The starting design was a 79-residue minibinder that laid its first two helices against an HTH cro/C1-type domain-containing protein from Actinomycetes. All the structures here, and every gain, loss or tie in binding, are computational estimates rather than measurements.

Target sequence: MPRRERPLDPGDSDLLRFATDLRRLREKAGGPSYRAMATRAHYSAASLSEAAGGRRLPTRSLTLAYVRVCGGNLAEWEQRWRRLVSGACPVRRPCC

Starting design: SKERTIDRRLNGISPLVFELLEEGKITEKQFDSLMKINTAHILEFEKLVDDGELEKYADEMFKKIDEVEALVKEVVASN

Predicted starting complex, target first:
Amino acid sequence: MPRRERPLDPGDSDLLRFATDLRRLREKAGGPSYRAMATRAHYSAASLSEAAGGRRLPTRSLTLAYVRVCGGNLAEWEQRWRRLVSGACPVRRPCC
Amino acid sequence: SKERTIDRRLNGISPLVFELLEEGKITEKQFDSLMKINTAHILEFEKLVDDGELEKYADEMFKKIDEVEALVKEVVASN
């Protein structure tokens, strides 16, 4: 019996937004099932579903496969993915 | 689990083949052939999981994965 969704950490909100936008992209593509996507994406339906699940950042290749099948902008999504990978790394970053 | 391992290995072949095409190490025809094979294995894996039969056929799935990985290497070497 869920009373509320768990509060999101700041990093979690970026990941959830990424996942939400993947789901929206799929909706704009006509809402294909993950099984229908699997043949063209070359990933299992489970992997594609997990990519948009918001619990883990999907790999670059899985992200781009999902986006490609849904007709999204590959360069834009790769750049978004790279920003999330960089933001998820806690190691001090040099300026530049 | 064998399910998690097979899933990971099958889905790991796909990005490898995409990368090989991007790097020009295989042709588009070779890419299509390799991906057709691996995607068929992915769909077979999903059916086995849905039917509750994966454990029974796990060794066969591992053999198919080994064979696709070997085929990828052979195709690269032929160029």
């Amino acid at each position: 019996m869920p009373r509320r969704e768990r509060p999101l950490d700041p990093g979690d909100s970026d990941l959830l937004r990424f996942a939400t936008d993947l789901r929206r992209l799929r909706e704009k593509a006509g809402g294909p099932s993950y099984r229908a996507m699997a043949t063209r994406a070359h990933y299992s339906a489970a992997s594609l579903s997990e990519a948009a699940g918001g619990r883990r950042l999907p790999t670059r290749s899985l992200t781009l496969a999902y986006v490609r099948v849904c007709g999204g902008n590959l360069a834009e999504w790769e750049q978004r993915w790279r920003r999330l990978v960089s933001g998820a790394c806690p190691v001090r970053r040099p300026c530049c | 689990s064998k399910e998690r391992t097979i899933d990971r290995r099958l889905n790991g072949i796909s990005p490898l083949v995409f990368e090989l095409l991007e790097e020009g190490k295989i042709t588009e025809k070779q890419f299509d052939s390799l991906m057709k094979i691996n995607t068929a294995h992915i769909l077979e894996f999903e059916k086995l999981v849905d039917d509750g039969e994966l454990e029974k056929y796990a060794d066969e799935m591992f053999k198919k994965i080994d064979e696709v990985e070997a085929l990828v290497k052979e195709v690269v070497a032929s160029n």

The two helices met over the target's H42, Y43 and S44 loop. From binder helix 1, D7, N11 and S14 hydrogen-bonded to this loop, while P15 and F18 rested against its rings. From helix 2, M35, T39 and I42 lined the same stretch, E46 reached the backbone of target A45, and D50 formed a salt bridge with target R35. Each mutant was built on the template, meaning the best design up to that point.

Computationally, the binder carrying M35I bound more favorably than the starting design. Both side chains lay against target H42, and the mutant also gained a salt bridge between binder E46 and target R35. Isoleucine may have offered the histidine a more rigid surface than flexible methionine did. The swap entered the template.

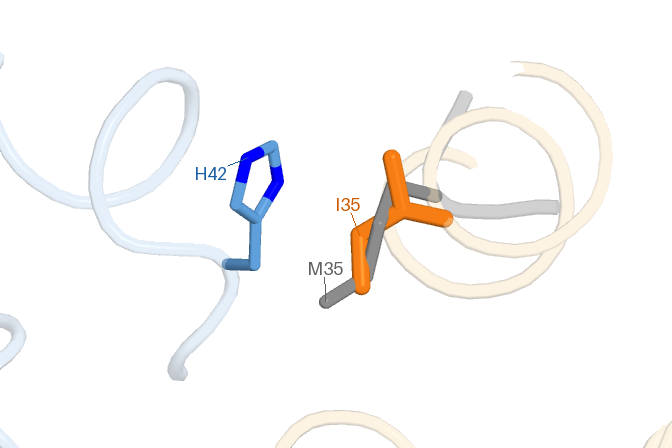
M35I beside target H42, with the old side chain in gray, the new one in orange and target residues in blue. Dashes in these pictures mark polar contacts in a single prediction; the text follows the consensus of the predictions, so the two can differ.

Against the template, the S14Q mutant lost heavily on predicted affinity. In helix 1, S14 had touched target H42 and hydrogen-bonded to its backbone. The mutant could not be placed reliably, but a bond made at serine's short reach probably left little room for glutamine.

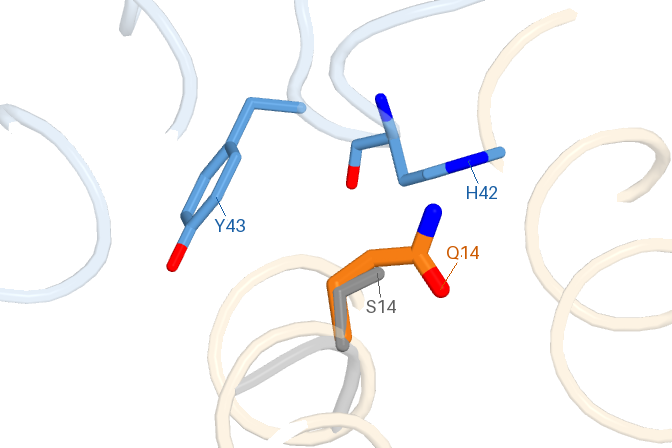
S14Q, overlaid on the template's pose, with target H42 and Y43.

T39S was predicted to be unfavorable for binding. Serine kept this helix 2 position's hydrogen bond to target H42 but lost its contact with the target's own T39. The methyl group of threonine thus seemed to contribute alongside the hydroxyl.

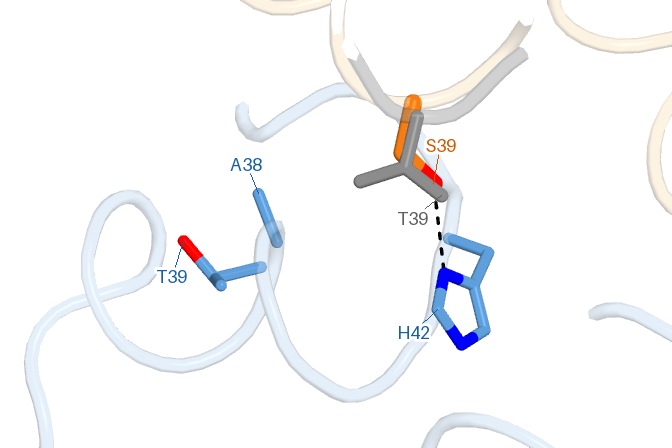
Binder T39S with target A38, T39 and H42.

In the calculations, the binder carrying L43F bound far less favorably than the template. L43, in helix 2, had only grazed target T39, and the mutant's position on the target was uncertain. So light a contact does not explain the loss, though the ring may have been too bulky.

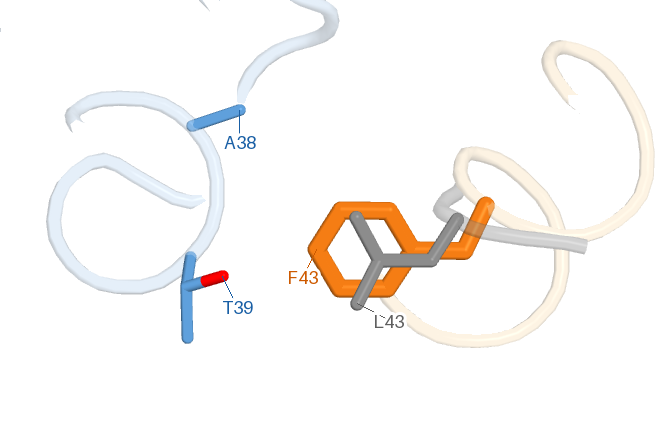
L43F with target A38 and T39.

The E46Q mutant beat the template on predicted affinity by a wide margin. Glutamine kept glutamate's contacts with target R35 and S44 and a hydrogen bond to the A45 backbone, while giving up the salt bridge to R35. The contacts alone do not account for the gain, but a neutral amide may cost less to strip of water at this spot than a carboxylate. Q46 joined I35 in the template.

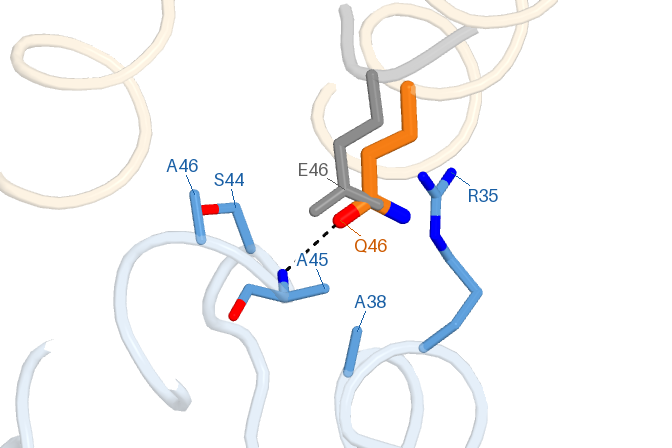
E46Q with target R35, A38, S44, A45 and A46.

Q46V was computed to be strongly unfavorable for binding. No dependable pose emerged. Valine is shorter than glutamine or glutamate and has no polar tip for the backbone of target A45, which suggests that removing the charge helped only if reach and hydrogen bonding survived.

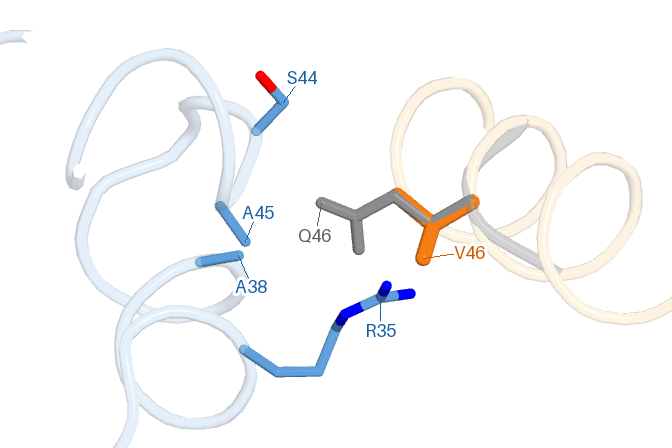
Q46V, overlaid on the template's pose, with target R35, A38, S44 and A45.

As modelled, the binder carrying I42V bound much more weakly than the template. I42 had pressed from helix 2 against target Y43 and S44, and with valine the binding arrangement became uncertain. The swap removed just one carbon, pointing to a close fit at the center of the interface.

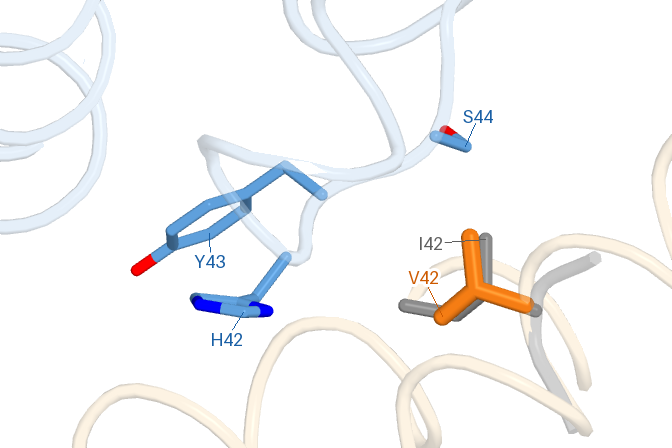
I42V with target H42, Y43 and S44.

Against the template, the H41N mutant tied on predicted affinity. Neither side chain at this helix 2 position kept steady contact with the target. A hydrogen bond between binder N11 and target S47 disappeared at no evident cost, and the template retained H41.

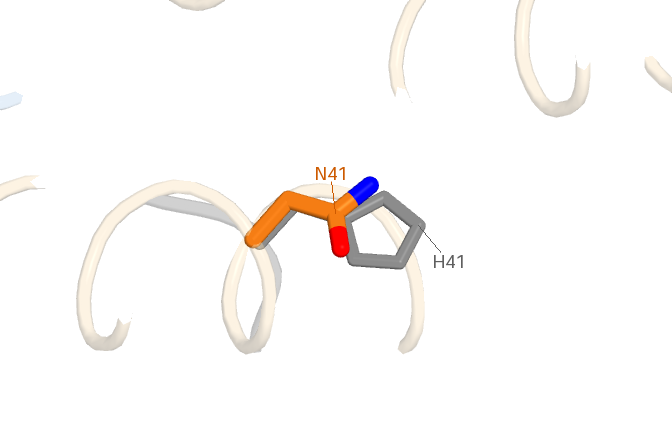
Binder H41N, with no target residue close enough to be drawn.

F18H was predicted to be very unfavorable for binding. The phenylalanine in helix 1 had leaned on target H42, whereas histidine touched target S61 instead. Binder S14 also lost its packing against H42, and a new contact between binder L43 and target T39 did not compensate. The smaller, more polar ring was probably a poorer cover for H42.

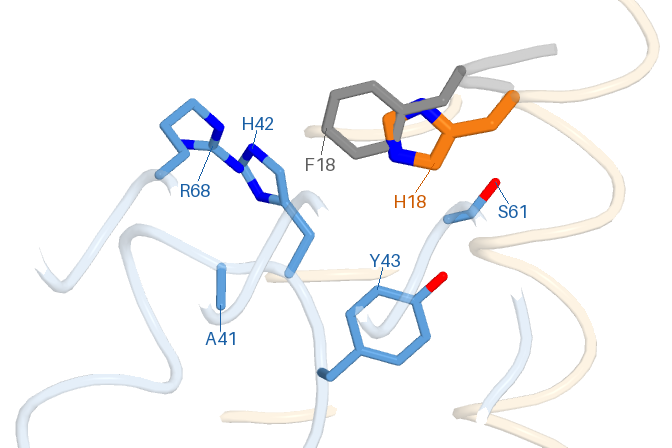
F18H with target A41, H42, Y43, S61 and R68.

Computationally, the binder carrying D50K bound far worse than the template. The helix 2 aspartate had formed a salt bridge with target R35, and lysine put a positive charge beside that arginine. Turning attraction into repulsion was the likely cause.

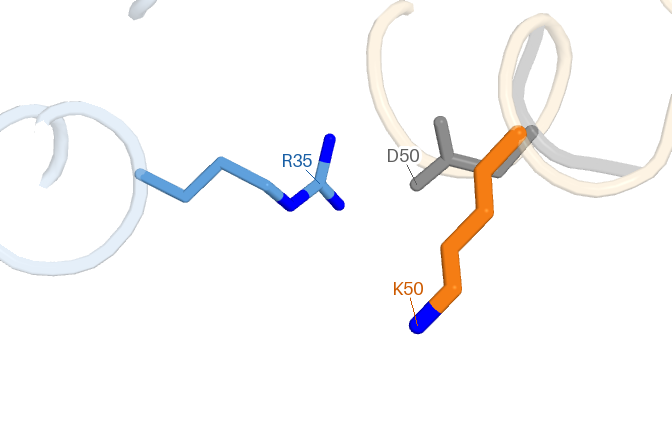
D50K with target R35.

The D7W mutant fell well behind the template on predicted affinity. D7, early in helix 1, had hydrogen-bonded to target S44. The mutant had no trustworthy placement, but tryptophan lacks the carboxylate that made this bond and may also have crowded the loop.

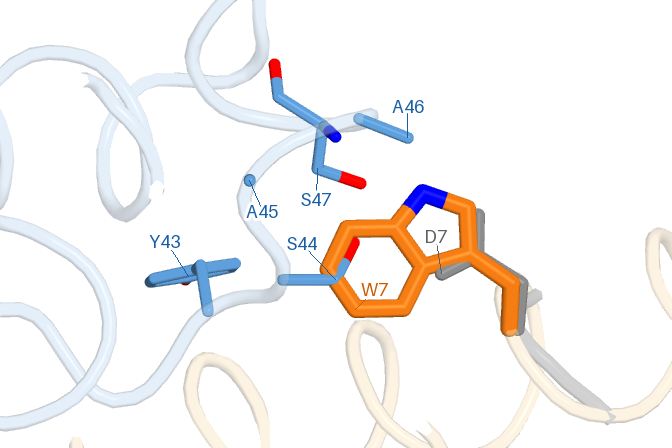
D7W, overlaid on the template's pose, with target Y43, S44, A45, A46 and S47.

I42T was calculated to be highly unfavorable for binding. Like valine, threonine left the pose unresolved. Both are branched like isoleucine but shorter, so the common problem appeared to be too little hydrocarbon against target Y43 and S44.

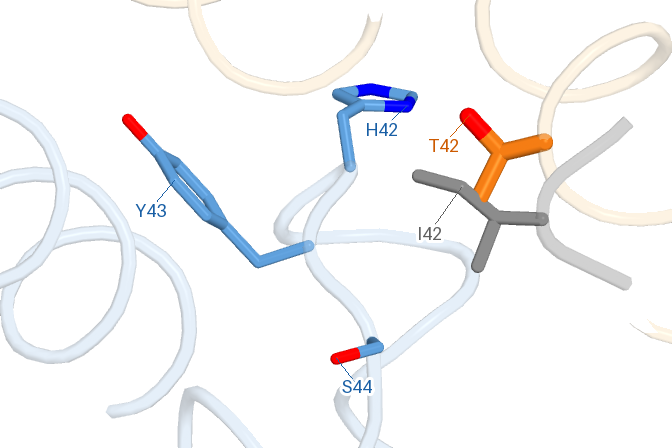
I42T with target H42, Y43 and S44.

In the model, the binder carrying F18Y bound much less favorably than the template. Tyrosine preserved the contact with target H42 and added a hydrogen bond to target R68, while binder R4 came close to the like-charged target R56. That repulsion may have contributed, but the contacts give no clear account of so large a loss.

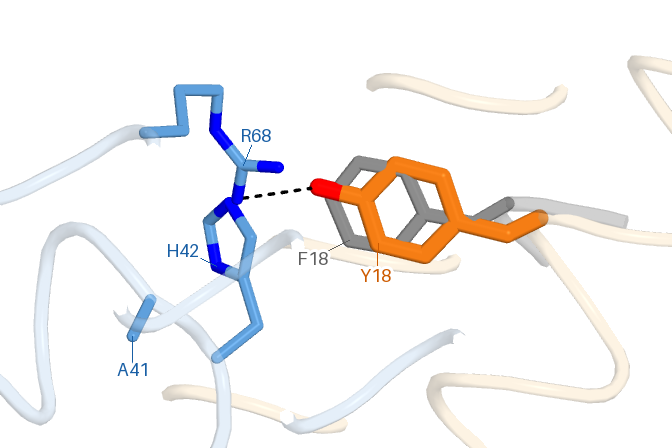
F18Y with target A41, H42 and R68.

Against the template, the P15D mutant won decisively on predicted affinity. Proline had simply rested against target Y43, whereas aspartate both touched and hydrogen-bonded to target Y43 and T59. Elsewhere, binder N11 gained contact with target S47, and binder F18 with target Y43 and S61, although binder S14 lost its packing against target H42. The polar side chain probably helped, and removing proline from helix 1 may have let it settle better. D15 was carried into the template.

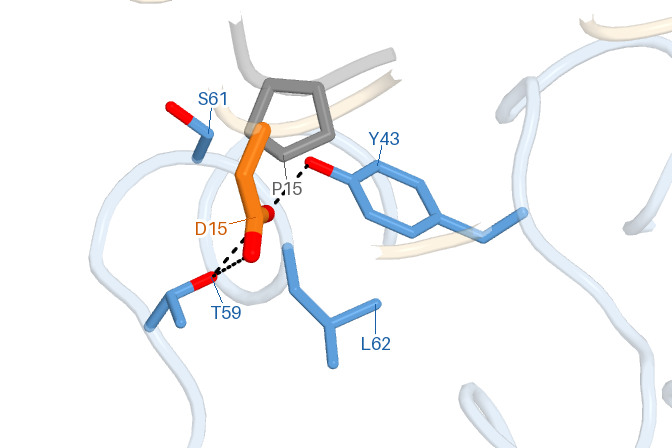
P15D with target Y43, T59, S61 and L62.

E19Y was predicted to be neutral for binding. In helix 1, E19 had formed a salt bridge with target R60 and a hydrogen bond with target S61. Tyrosine merely brushed S61, and binder E22 lost its packing against R60. These peripheral contacts apparently added little on balance. E19 stayed.

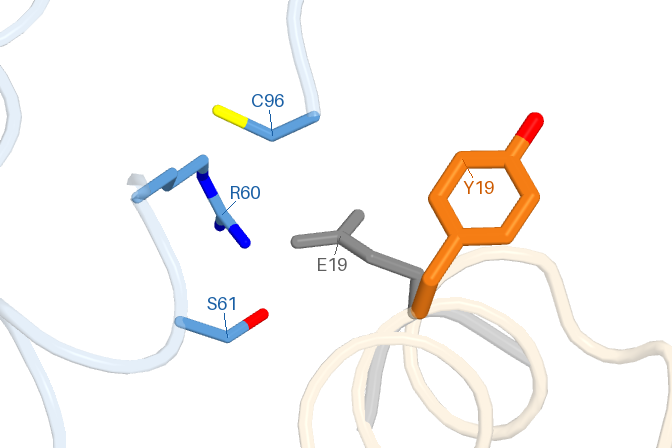
E19Y with target R60, S61 and C96.

Computationally, the binder carrying D15T bound comparably to the template. Threonine hydrogen-bonded to target Y43 through both side chain and backbone, and touched target S61 in place of T59. The binder's N11 and F18 lost their respective contacts with target S47 and S61, and its E19 lost the salt bridge to target R60. The tie suggested that a small polar residue bonding to Y43 mattered more than a negative charge. The template kept D15.

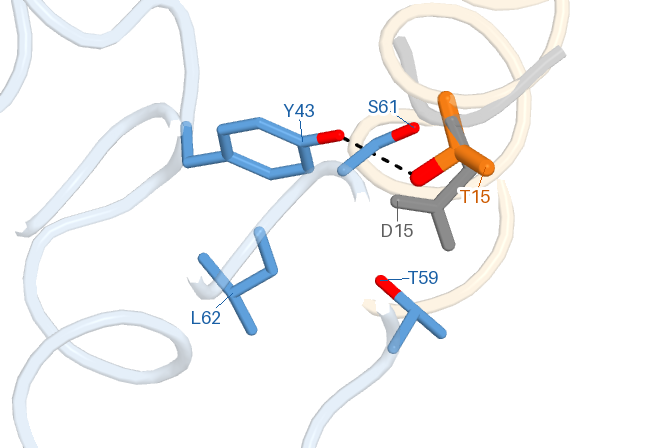
D15T with target Y43, T59, S61 and L62.

F18Y, now made with D15 present, drew level with the template on predicted affinity. Tyrosine retained phenylalanine's contacts with target H42, Y43 and S61, added one with A65, and hydrogen-bonded to R68 and the A41 backbone. A swap that had been costly alongside P15 was now tolerated, perhaps because the ring sat differently. The extra bonds still brought no advantage, so F18 remained.

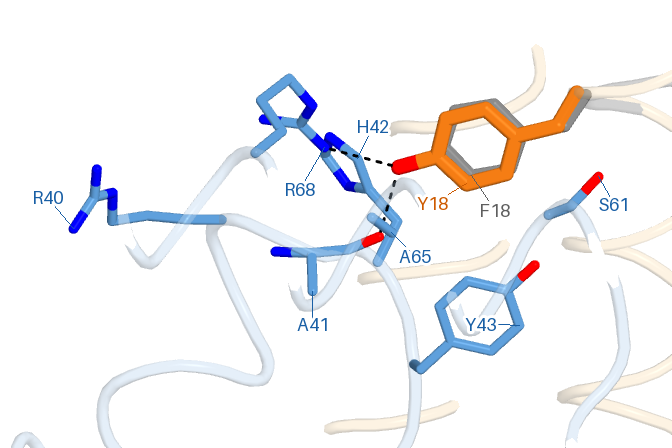
F18Y in the D15 template, with target R40, A41, H42, Y43, S61, A65 and R68.

The best design overall was P15D+M35I+E46Q, which had a confidently modelled interface and was predicted to bind far better than the start.

Final design: SKERTIDRRLNGISDLVFELLEEGKITEKQFDSLIKINTAHILEFQKLVDDGELEKYADEMFKKIDEVEALVKEVVASN

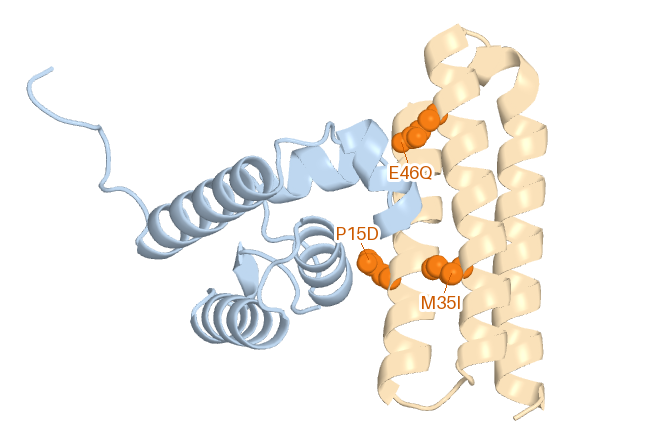
The final complex, with the target in pale blue, the binder in pale orange and the side chains that differ from the start as orange spheres.

The predictions favored a close fit around the target's H42, Y43 and S44 loop. Its nonpolar partners on the binder were isoleucine at 35 and 42 and phenylalanine at 18, with tyrosine an equal at 18 only in the D15 background. Threonine at binder 39 supplied both a hydrogen bond and a methyl contact. Along helix 1, the favored pattern was compact and polar: D7 and N11 toward target S44, S14 toward the H42 backbone, and aspartate or threonine at 15 toward Y43. N11 was never varied, so its role rests on contacts alone. Near target R35, the predictions preferred a neutral glutamine at binder 46, reaching the A45 backbone, and an acidic residue at 50.

The swaps to avoid, by these estimates, were those that shortened binder 39, 42 or 46, added bulk at 7, 14 or 43, put histidine at 18, or set a positive charge at 50. Binder positions 19 and 41 each tolerated the one swap tried. An extra hydrogen bond or salt bridge was not, by itself, a dependable sign of better predicted binding.